# Nanobody replacements against 30S ribosomal protein S30

The target is 30S ribosomal protein S30 from Cytophagales, possibly a single domain of it: MNYTENYKGIKVDIQSVDMNVGDSVQQEVRSCLDKLLRFTPEIIWADVYFKTEGSGNTNNTVGMKLGVPGNDVFAEDNGENLVPMLKSVTDKLVRQLQKNKG

The starting nanobody, numbered sequentially rather than by an antibody scheme: QVKLEESGGGSVQAGGSLRLSCAASGHTVSNYVMGWFRQVPGKEREGVARIRTDYGITWYADSVRDRFTISQDNAKNTVYLQMNSLKLEDTAIYYCTLSYYKYEGYWRYIRVWGQGTQVTVSS

Predicted complex (target, then binder):
Amino acid sequence: MNYTENYKGIKVDIQSVDMNVGDSVQQEVRSCLDKLLRFTPEIIWADVYFKTEGSGNTNNTVGMKLGVPGNDVFAEDNGENLVPMLKSVTDKLVRQLQKNKG
Amino acid sequence: QVKLEESGGGSVQAGGSLRLSCAASGHTVSNYVMGWFRQVPGKEREGVARIRTDYGITWYADSVRDRFTISQDNAKNTVYLQMNSLKLEDTAIYYCTLSYYKYEGYWRYIRVWGQGTQVTVSS
Repeated sequence: MNYTENYKGIKVDIQSVDMNVGDSVQQEVRSCLDKLLRFTPEIIWADVYFKTEGSGNTNNTVGMKLGVPGNDVFAEDNGENLVPMLKSVTDKLVRQLQKNKG
Repeated sequence: QVKLEESGGGSVQAGGSLRLSCAASGHTVSNYVMGWFRQVPGKEREGVARIRTDYGITWYADSVRDRFTISQDNAKNTVYLQMNSLKLEDTAIYYCTLSYYKYEGYWRYIRVWGQGTQVTVSS
């Protein structure tokens, strides 16, 4: 599926393969962006990607790419539960944004 | 063309306070970020504080968090940096900035710089 919204001036694109991303996961994406905005106010777009690997939805991938000044930043995680994986991806992105010093 | 008028710099003893102001004119963009970078001669510029004006979202460098406060007027064209509990290490040239993204087939990042304002903290 493809889902798009403008969240606090951020163009958010959510893509998923062989799954639908429900309201609770979409809300977690917004919560993650709120956290990321505390580390830089200059996020223009976010591309969020969900993929199921293997059988039975037990091996999933979540990735997020942010459009920020300079080079875009990207992180991903693998696992079973999408919300914890989004939080993990967000923490990895926070670490990258902190390295940019501003 | 966007123009930035800076004011409020000067000299102060450690522990004192200063307030910087930056007024923007000549812009028609929305969803922009204003704030300050600072530079000690011989070192790279570093971000100090910024605000995403349409949403009131603020950011602070760790070295100034809880000592500096960025705010904006109701028209969102003037921002203020209240600098409290100033330290010798805060001595620098402070540059007001205004930045935004413009779509011209790709997202183009534009940052406008002020001329800079000297802040000097002495013991």

All structures and binding effects described here are predicted by computation, and none has been measured.

1. N31→F, in CDR1, comes out far behind the starting nanobody in the prediction, so the starting sequence remains the template. The binder's N31 rests against G9, in a target loop, and hydrogen-bonds to its backbone. The mutant cannot be placed reliably on the target. Glycine leaves its backbone accessible to a small polar partner, and phenylalanine probably suits this spot poorly because it adds bulk without a hydrogen-bonding group.

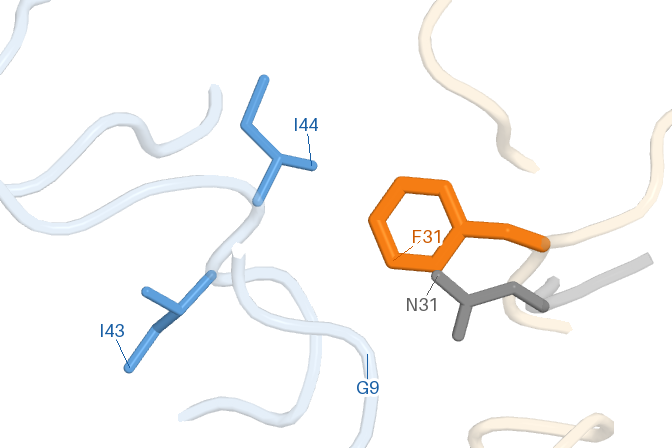
N31→F beside target G9, I43 and I44, with the old side chain in gray, the new one in orange and target residues in blue. Only one of the repeated predictions is pictured each time, with dashes for its possible hydrogen bonds; some don't hold up in repeat predictions, and the text doesn't count them.

2. S99→R, in CDR3, gives a poorer predicted binder and is dropped. In the template, S99 hydrogen-bonds to the target's E42, while the mutant's position is uncertain. Arginine might seem a natural partner for glutamate, but the binder's R50 and R111 already form salt bridges with E42. Another long, positive side chain may crowd a place where serine fits easily.

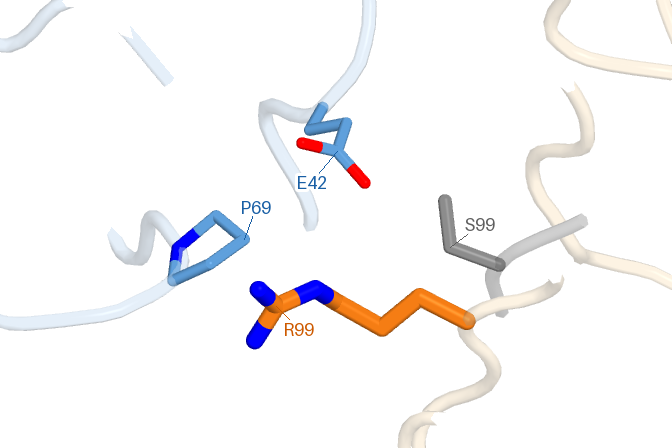
S99→R with target E42 and P69.

3. V29→F + R52→H + Y101→W, one replacement in each CDR, is predicted to bind much worse, and none of them is kept. In the template, V29 has no lasting target contact and Y101 lies against the target's I44. R52 touches target P41 and hydrogen-bonds to the backbone of K8, G9, P41 and I43. Losing that network is a plausible cause, but the mutant has no dependable model and the combined result cannot single out one replacement.

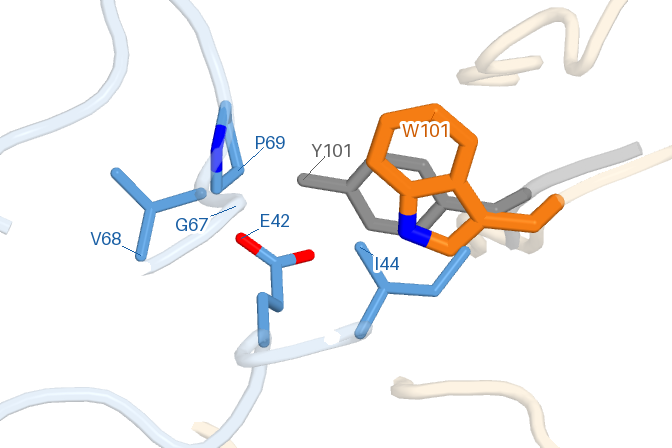
Y101→W, overlaid on the template's pose, near target E42, I44, V68 and P69.

4. T58→I, in CDR2, comes out ahead in the prediction, and this mutant becomes the template. Neither threonine nor isoleucine at this position keeps steady contact with the target. Elsewhere, a backbone-to-backbone hydrogen bond appears between the binder's G47 and the target's K101. The effect may be indirect, perhaps through the positioning of the binder's neighboring I57 and W59, which touch target L37 and P41. The contacts do not establish this.

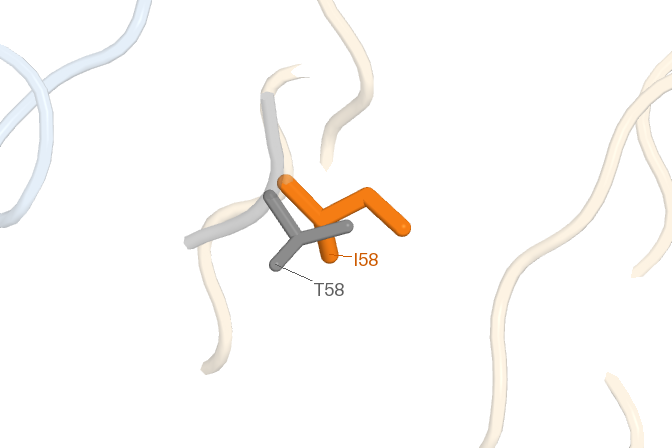
T58→I, with no target residue close enough to be drawn.

5. Y101→W, in CDR3, is a predicted gain and joins T58→I in the template. The tyrosine lies against target I44 and V68 and hydrogen-bonds to the backbone of V68. Tryptophan still covers both residues, also reaches P69, and bonds to the backbone of E42 instead. Its larger ring system likely covers this nonpolar patch more fully while offering an NH as a hydrogen-bond donor.

The gain comes even though the bond between binder G47 and target K101 disappears. It also suggests that Y101→W was not what held mutant 3 back.

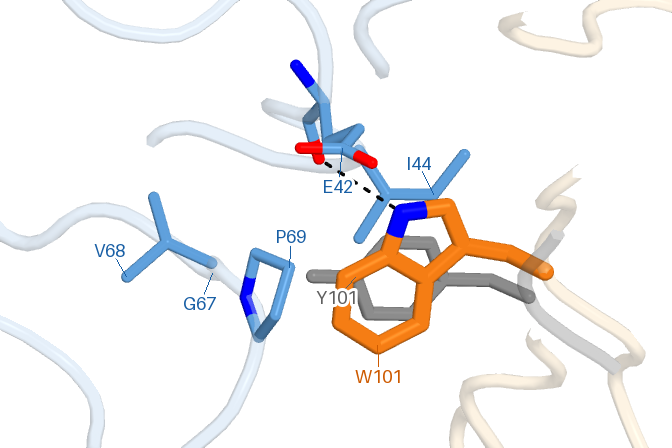
Y101→W with target E42, I44, G67, V68 and P69.

6. V33→T + R52→H + Y109→F, again spread across the CDRs, brings a large predicted loss and leaves the template unchanged. In the template, V33 sits against target P41 and E42, R52 holds its backbone network and touches L37 and P41, and Y109 hydrogen-bonds to E42 while resting on it and P69. The replacements make position 33 more polar, shorten position 52 and remove the hydroxyl at 109. No convincing arrangement of the complex emerges. R52→H is shared with mutant 3, which makes it a suspect without isolating it.

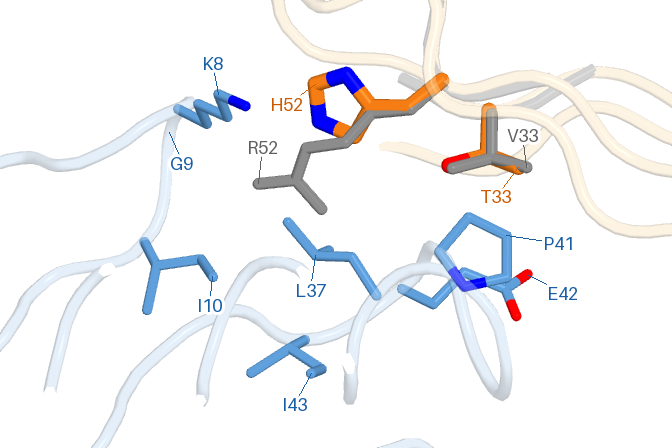
R52→H and V33→T, overlaid on the template's pose, near target K8, G9, P41, E42 and I43.

7. R108→S, in CDR3, is predicted to be harmful and is set aside. Neither the arginine nor the serine touches the target consistently, so the contacts do not explain the result. An effect on the loop's shape or charge is possible.

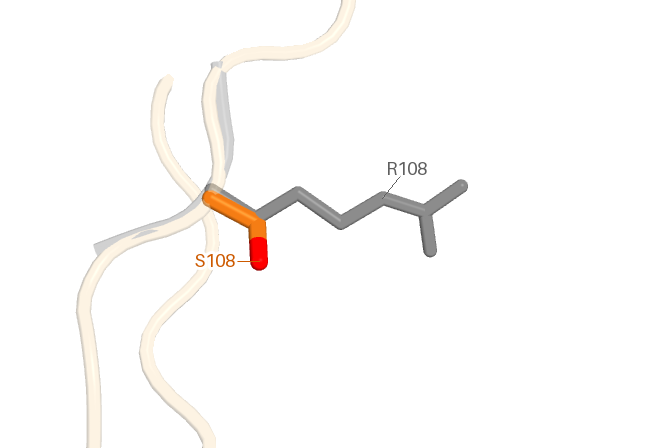
R108→S, with no target residue near enough to show.

8. E104→D, also in CDR3, makes a much poorer predicted binder, so the template keeps its glutamate. E104 has no regular partner on the target, and aspartate preserves its charge while being only one carbon shorter. Even so, the mutant's placement is unreliable. The contacts offer no explanation, and the lesson is that a conservative replacement is not automatically safe.

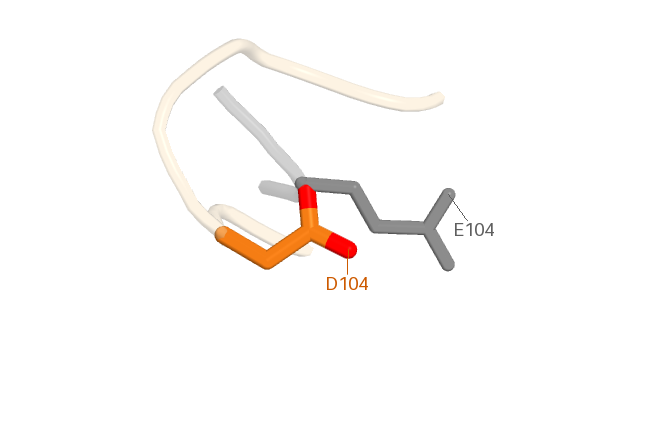
E104→D, with no target residue within drawing range.

9. W101→L, in CDR3, falls far behind in the prediction, and tryptophan stays. W101 spreads over target I44, V68 and P69 and hydrogen-bonds to the backbone of E42. With leucine, the modelled complex is too uncertain to interpret. Leucine is hydrophobic, but it has neither a flat ring nor a polar group. Taken together, the results for tryptophan, tyrosine and leucine suggest that this patch favors a broad aromatic side chain that can also form a hydrogen bond.

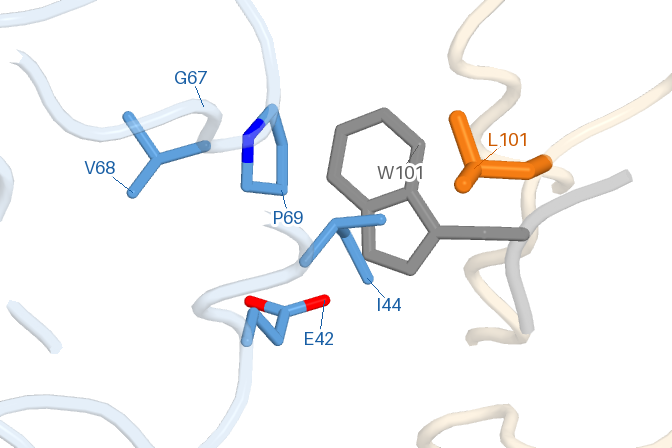
W101→L with target E42, I44, V68 and P69.

10. R52→H alone, in CDR2, is predicted to bind far worse and is discarded. The template's arginine bonds to the backbone of target K8, G9, P41 and I43, bridging two loops, and leans on L37 and P41. Histidine keeps no steady target contact, and the nanobody shifts to a different pose. It is shorter and usually uncharged, so it probably cannot span the backbone oxygens that arginine reaches. This replacement could by itself account for the predicted losses of mutants 3 and 6, though their other replacements may have contributed.

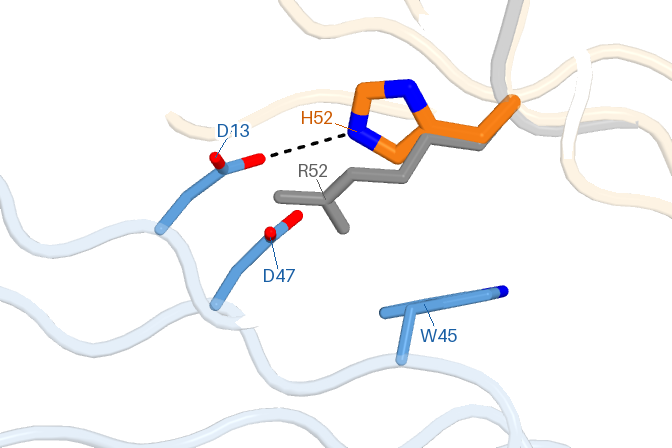
R52→H, with the template overlaid on the mutant's pose, near target D13, W45 and D47.

11. Y55→Q + W59→H + W107→L, in CDR2 and CDR3, is predicted to be very harmful and is not carried forward. In the template, Y55 lies along target K8 and G9 and bonds to the G9 backbone. W59 covers target F39, P41 and G102, and W107 meets the strand residues I44 and W45. Each replacement trades a large aromatic side chain for a smaller one, and the mutant finds no well-defined position. Lost packing surface is a reasonable explanation, but the share of each replacement is unknown.

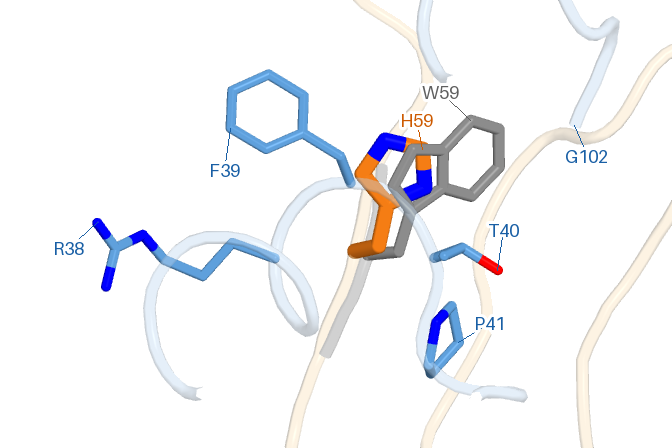
W59→H, overlaid on the template's pose, near target F39, P41 and G102.

12. R52→K, in CDR2, is a large predicted loss, and arginine is retained. Lysine preserves the positive charge at the position facing the backbone of target K8, G9, P41 and I43, yet it yields no trustworthy complex. Its single amino tip lacks the wide, flat spread of donors in arginine's guanidinium group. Alongside the histidine result, this suggests that the site needs arginine's reach and geometry, with charge alone being insufficient.

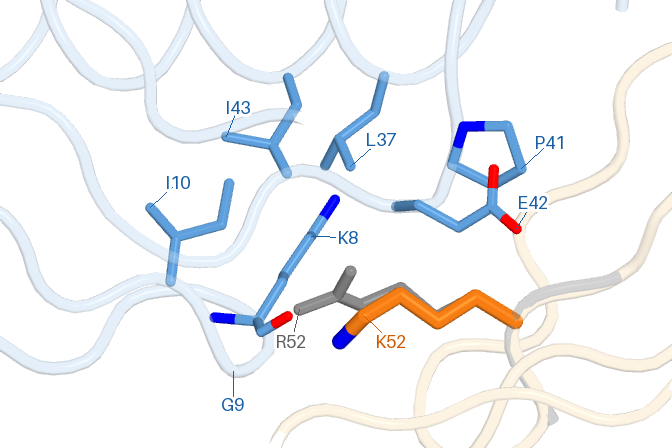
R52→K, overlaid on the template's pose, near target K8, G9, P41 and I43.

13. Y55→Q alone, in CDR2, comes out well behind in the prediction and is not adopted. Tyrosine both rests on target K8 and G9 and bonds to the G9 backbone. Glutamine can form hydrogen bonds too, but it has no ring to lay against this loop, and the mutant's binding mode is unresolved. Since Y55→Q is enough for a large predicted loss, mutant 11 says little about W59→H or W107→L.

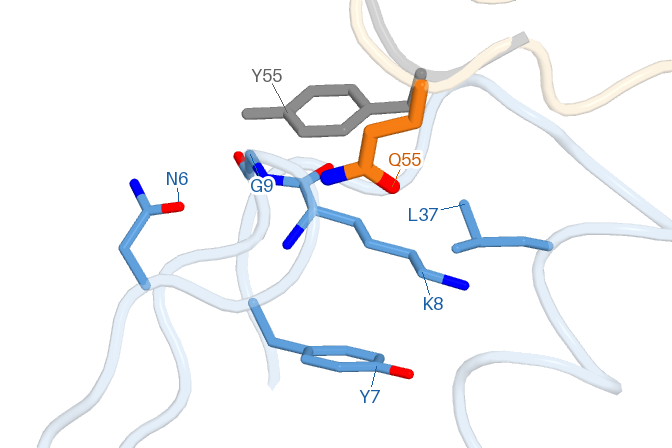
Y55→Q, overlaid on the template's pose, near target N6, K8 and G9.

14. Y55→E, at the same CDR2 position, also gives a far poorer predicted binder, so the template stands. A negative charge near the target's K8 might look attractive, but no credible pose supports such a pairing. As with glutamine, the likely cost is the loss of the ring that lies against K8 and G9.

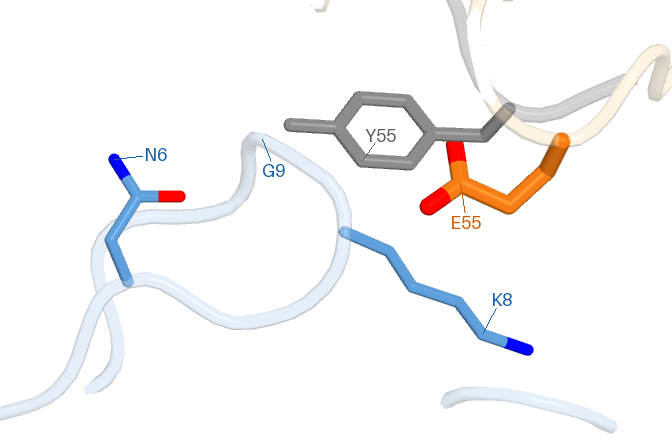
Y55→E with target N6, K8 and G9.

15. I57→F, in CDR2, is predicted to bind much worse and is left out. The template's I57 nestles against target K8 and the helix residue L37, whereas the mutant cannot be located with confidence. Both side chains are hydrophobic, so shape is the likelier issue. A rigid phenyl ring may not fit where the compact, branched isoleucine does.

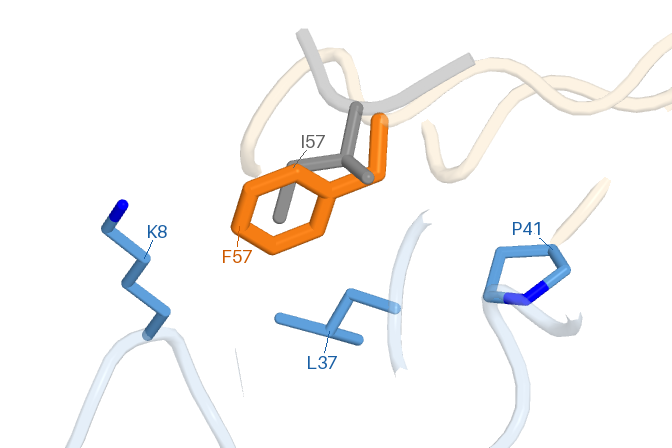
I57→F with target K8, L37 and P41.

16. Y55→N, in CDR2, is predicted to be strongly harmful, and tyrosine remains. Asparagine offers a short polar amide in place of the ring that meets target K8 and G9, and again no reliable complex results. Glutamine, glutamate and asparagine all lack an aromatic surface, which is probably what this loop favors. No other aromatic residue is tested here, so the roles of tyrosine's ring and hydroxyl remain unseparated.

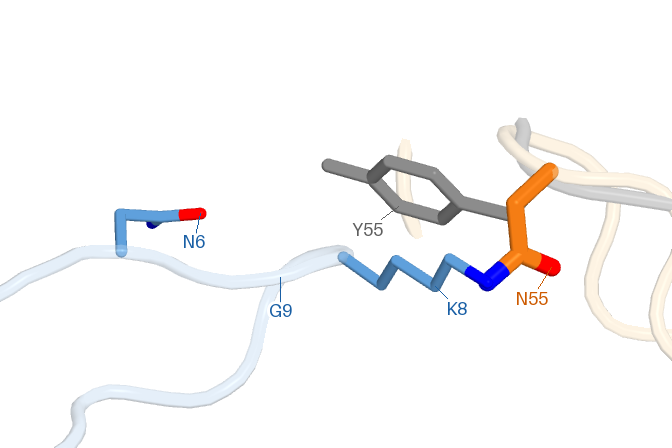
Y55→N, overlaid on the template's pose, near target N6, K8 and G9.

17. R50→L + Y106→S + Y109→F, in CDR2 and CDR3, is a better predicted binder and becomes the template. At binder position 50, leucine keeps the contact with target P41 but gives up the salt bridge to E42 and the hydrogen bond to the G102 backbone. F109 still rests on target E42 and P69, without tyrosine's hydrogen bond to E42. Position 106 has no steady target contact before or after.

The prediction therefore improves as polar contacts are removed. The binder's S99 and R111 still pair with E42, so further polar partners may not repay the cost of shedding their water. This is an inference, and none of these replacements is tested alone.

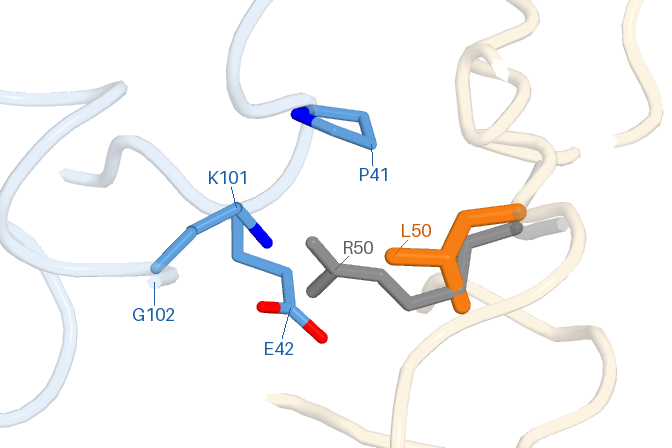
R50→L with target P41, E42, K101 and G102.

Mutant 17 is the best design overall, carrying R50→L + T58→I + Y101→W + Y106→S + Y109→F. It is predicted to bind far better than the starting nanobody, although confidence in its modelled interface is only moderate.

Its sequence is: QVKLEESGGGSVQAGGSLRLSCAASGHTVSNYVMGWFRQVPGKEREGVALIRTDYGIIWYADSVRDRFTISQDNAKNTVYLQMNSLKLEDTAIYYCTLSYWKYEGSWRFIRVWGQGTQVTVSS

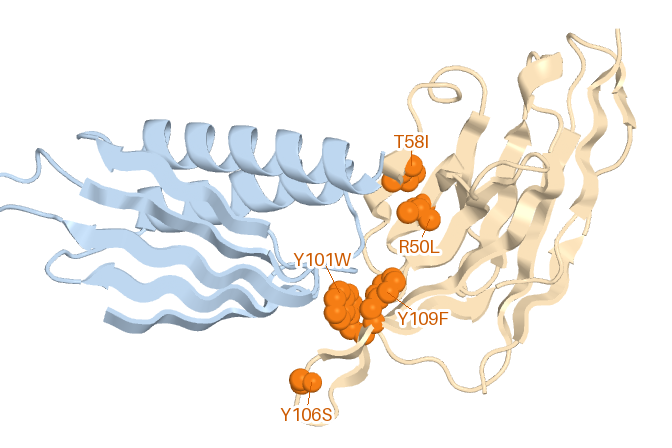
The whole final complex, with the target in pale blue, the binder in pale orange and the side chains that differ from the start as orange spheres.

Against this target, the predictions favor a binder that combines backbone hydrogen bonds with well-fitted nonpolar surfaces. Binder position 52 calls for arginine, which ties together the target's K8–G9 and P41–I43 loops. Position 55 favors tyrosine against target K8 and G9, and position 57 a compact hydrophobic residue beside L37. Position 101 does best with tryptophan, which covers target I44 and G67–P69 and bonds to the E42 backbone.

Around the target's E42, the favored design keeps a small hydroxyl at binder position 99 and a salt bridge from R111, with nonpolar V33, L50 and F109 nearby. The binder's W59 covers target F39 and P41, and W107 covers I44 and W45, though neither is tested alone.

The predictions argue against histidine or lysine at binder position 52, polar residues without a ring at 55, leucine at 101, and extra bulk at 31, 57 or 99. They also favor keeping I58, E104 and R108, which affect the predicted result without steadily touching the target.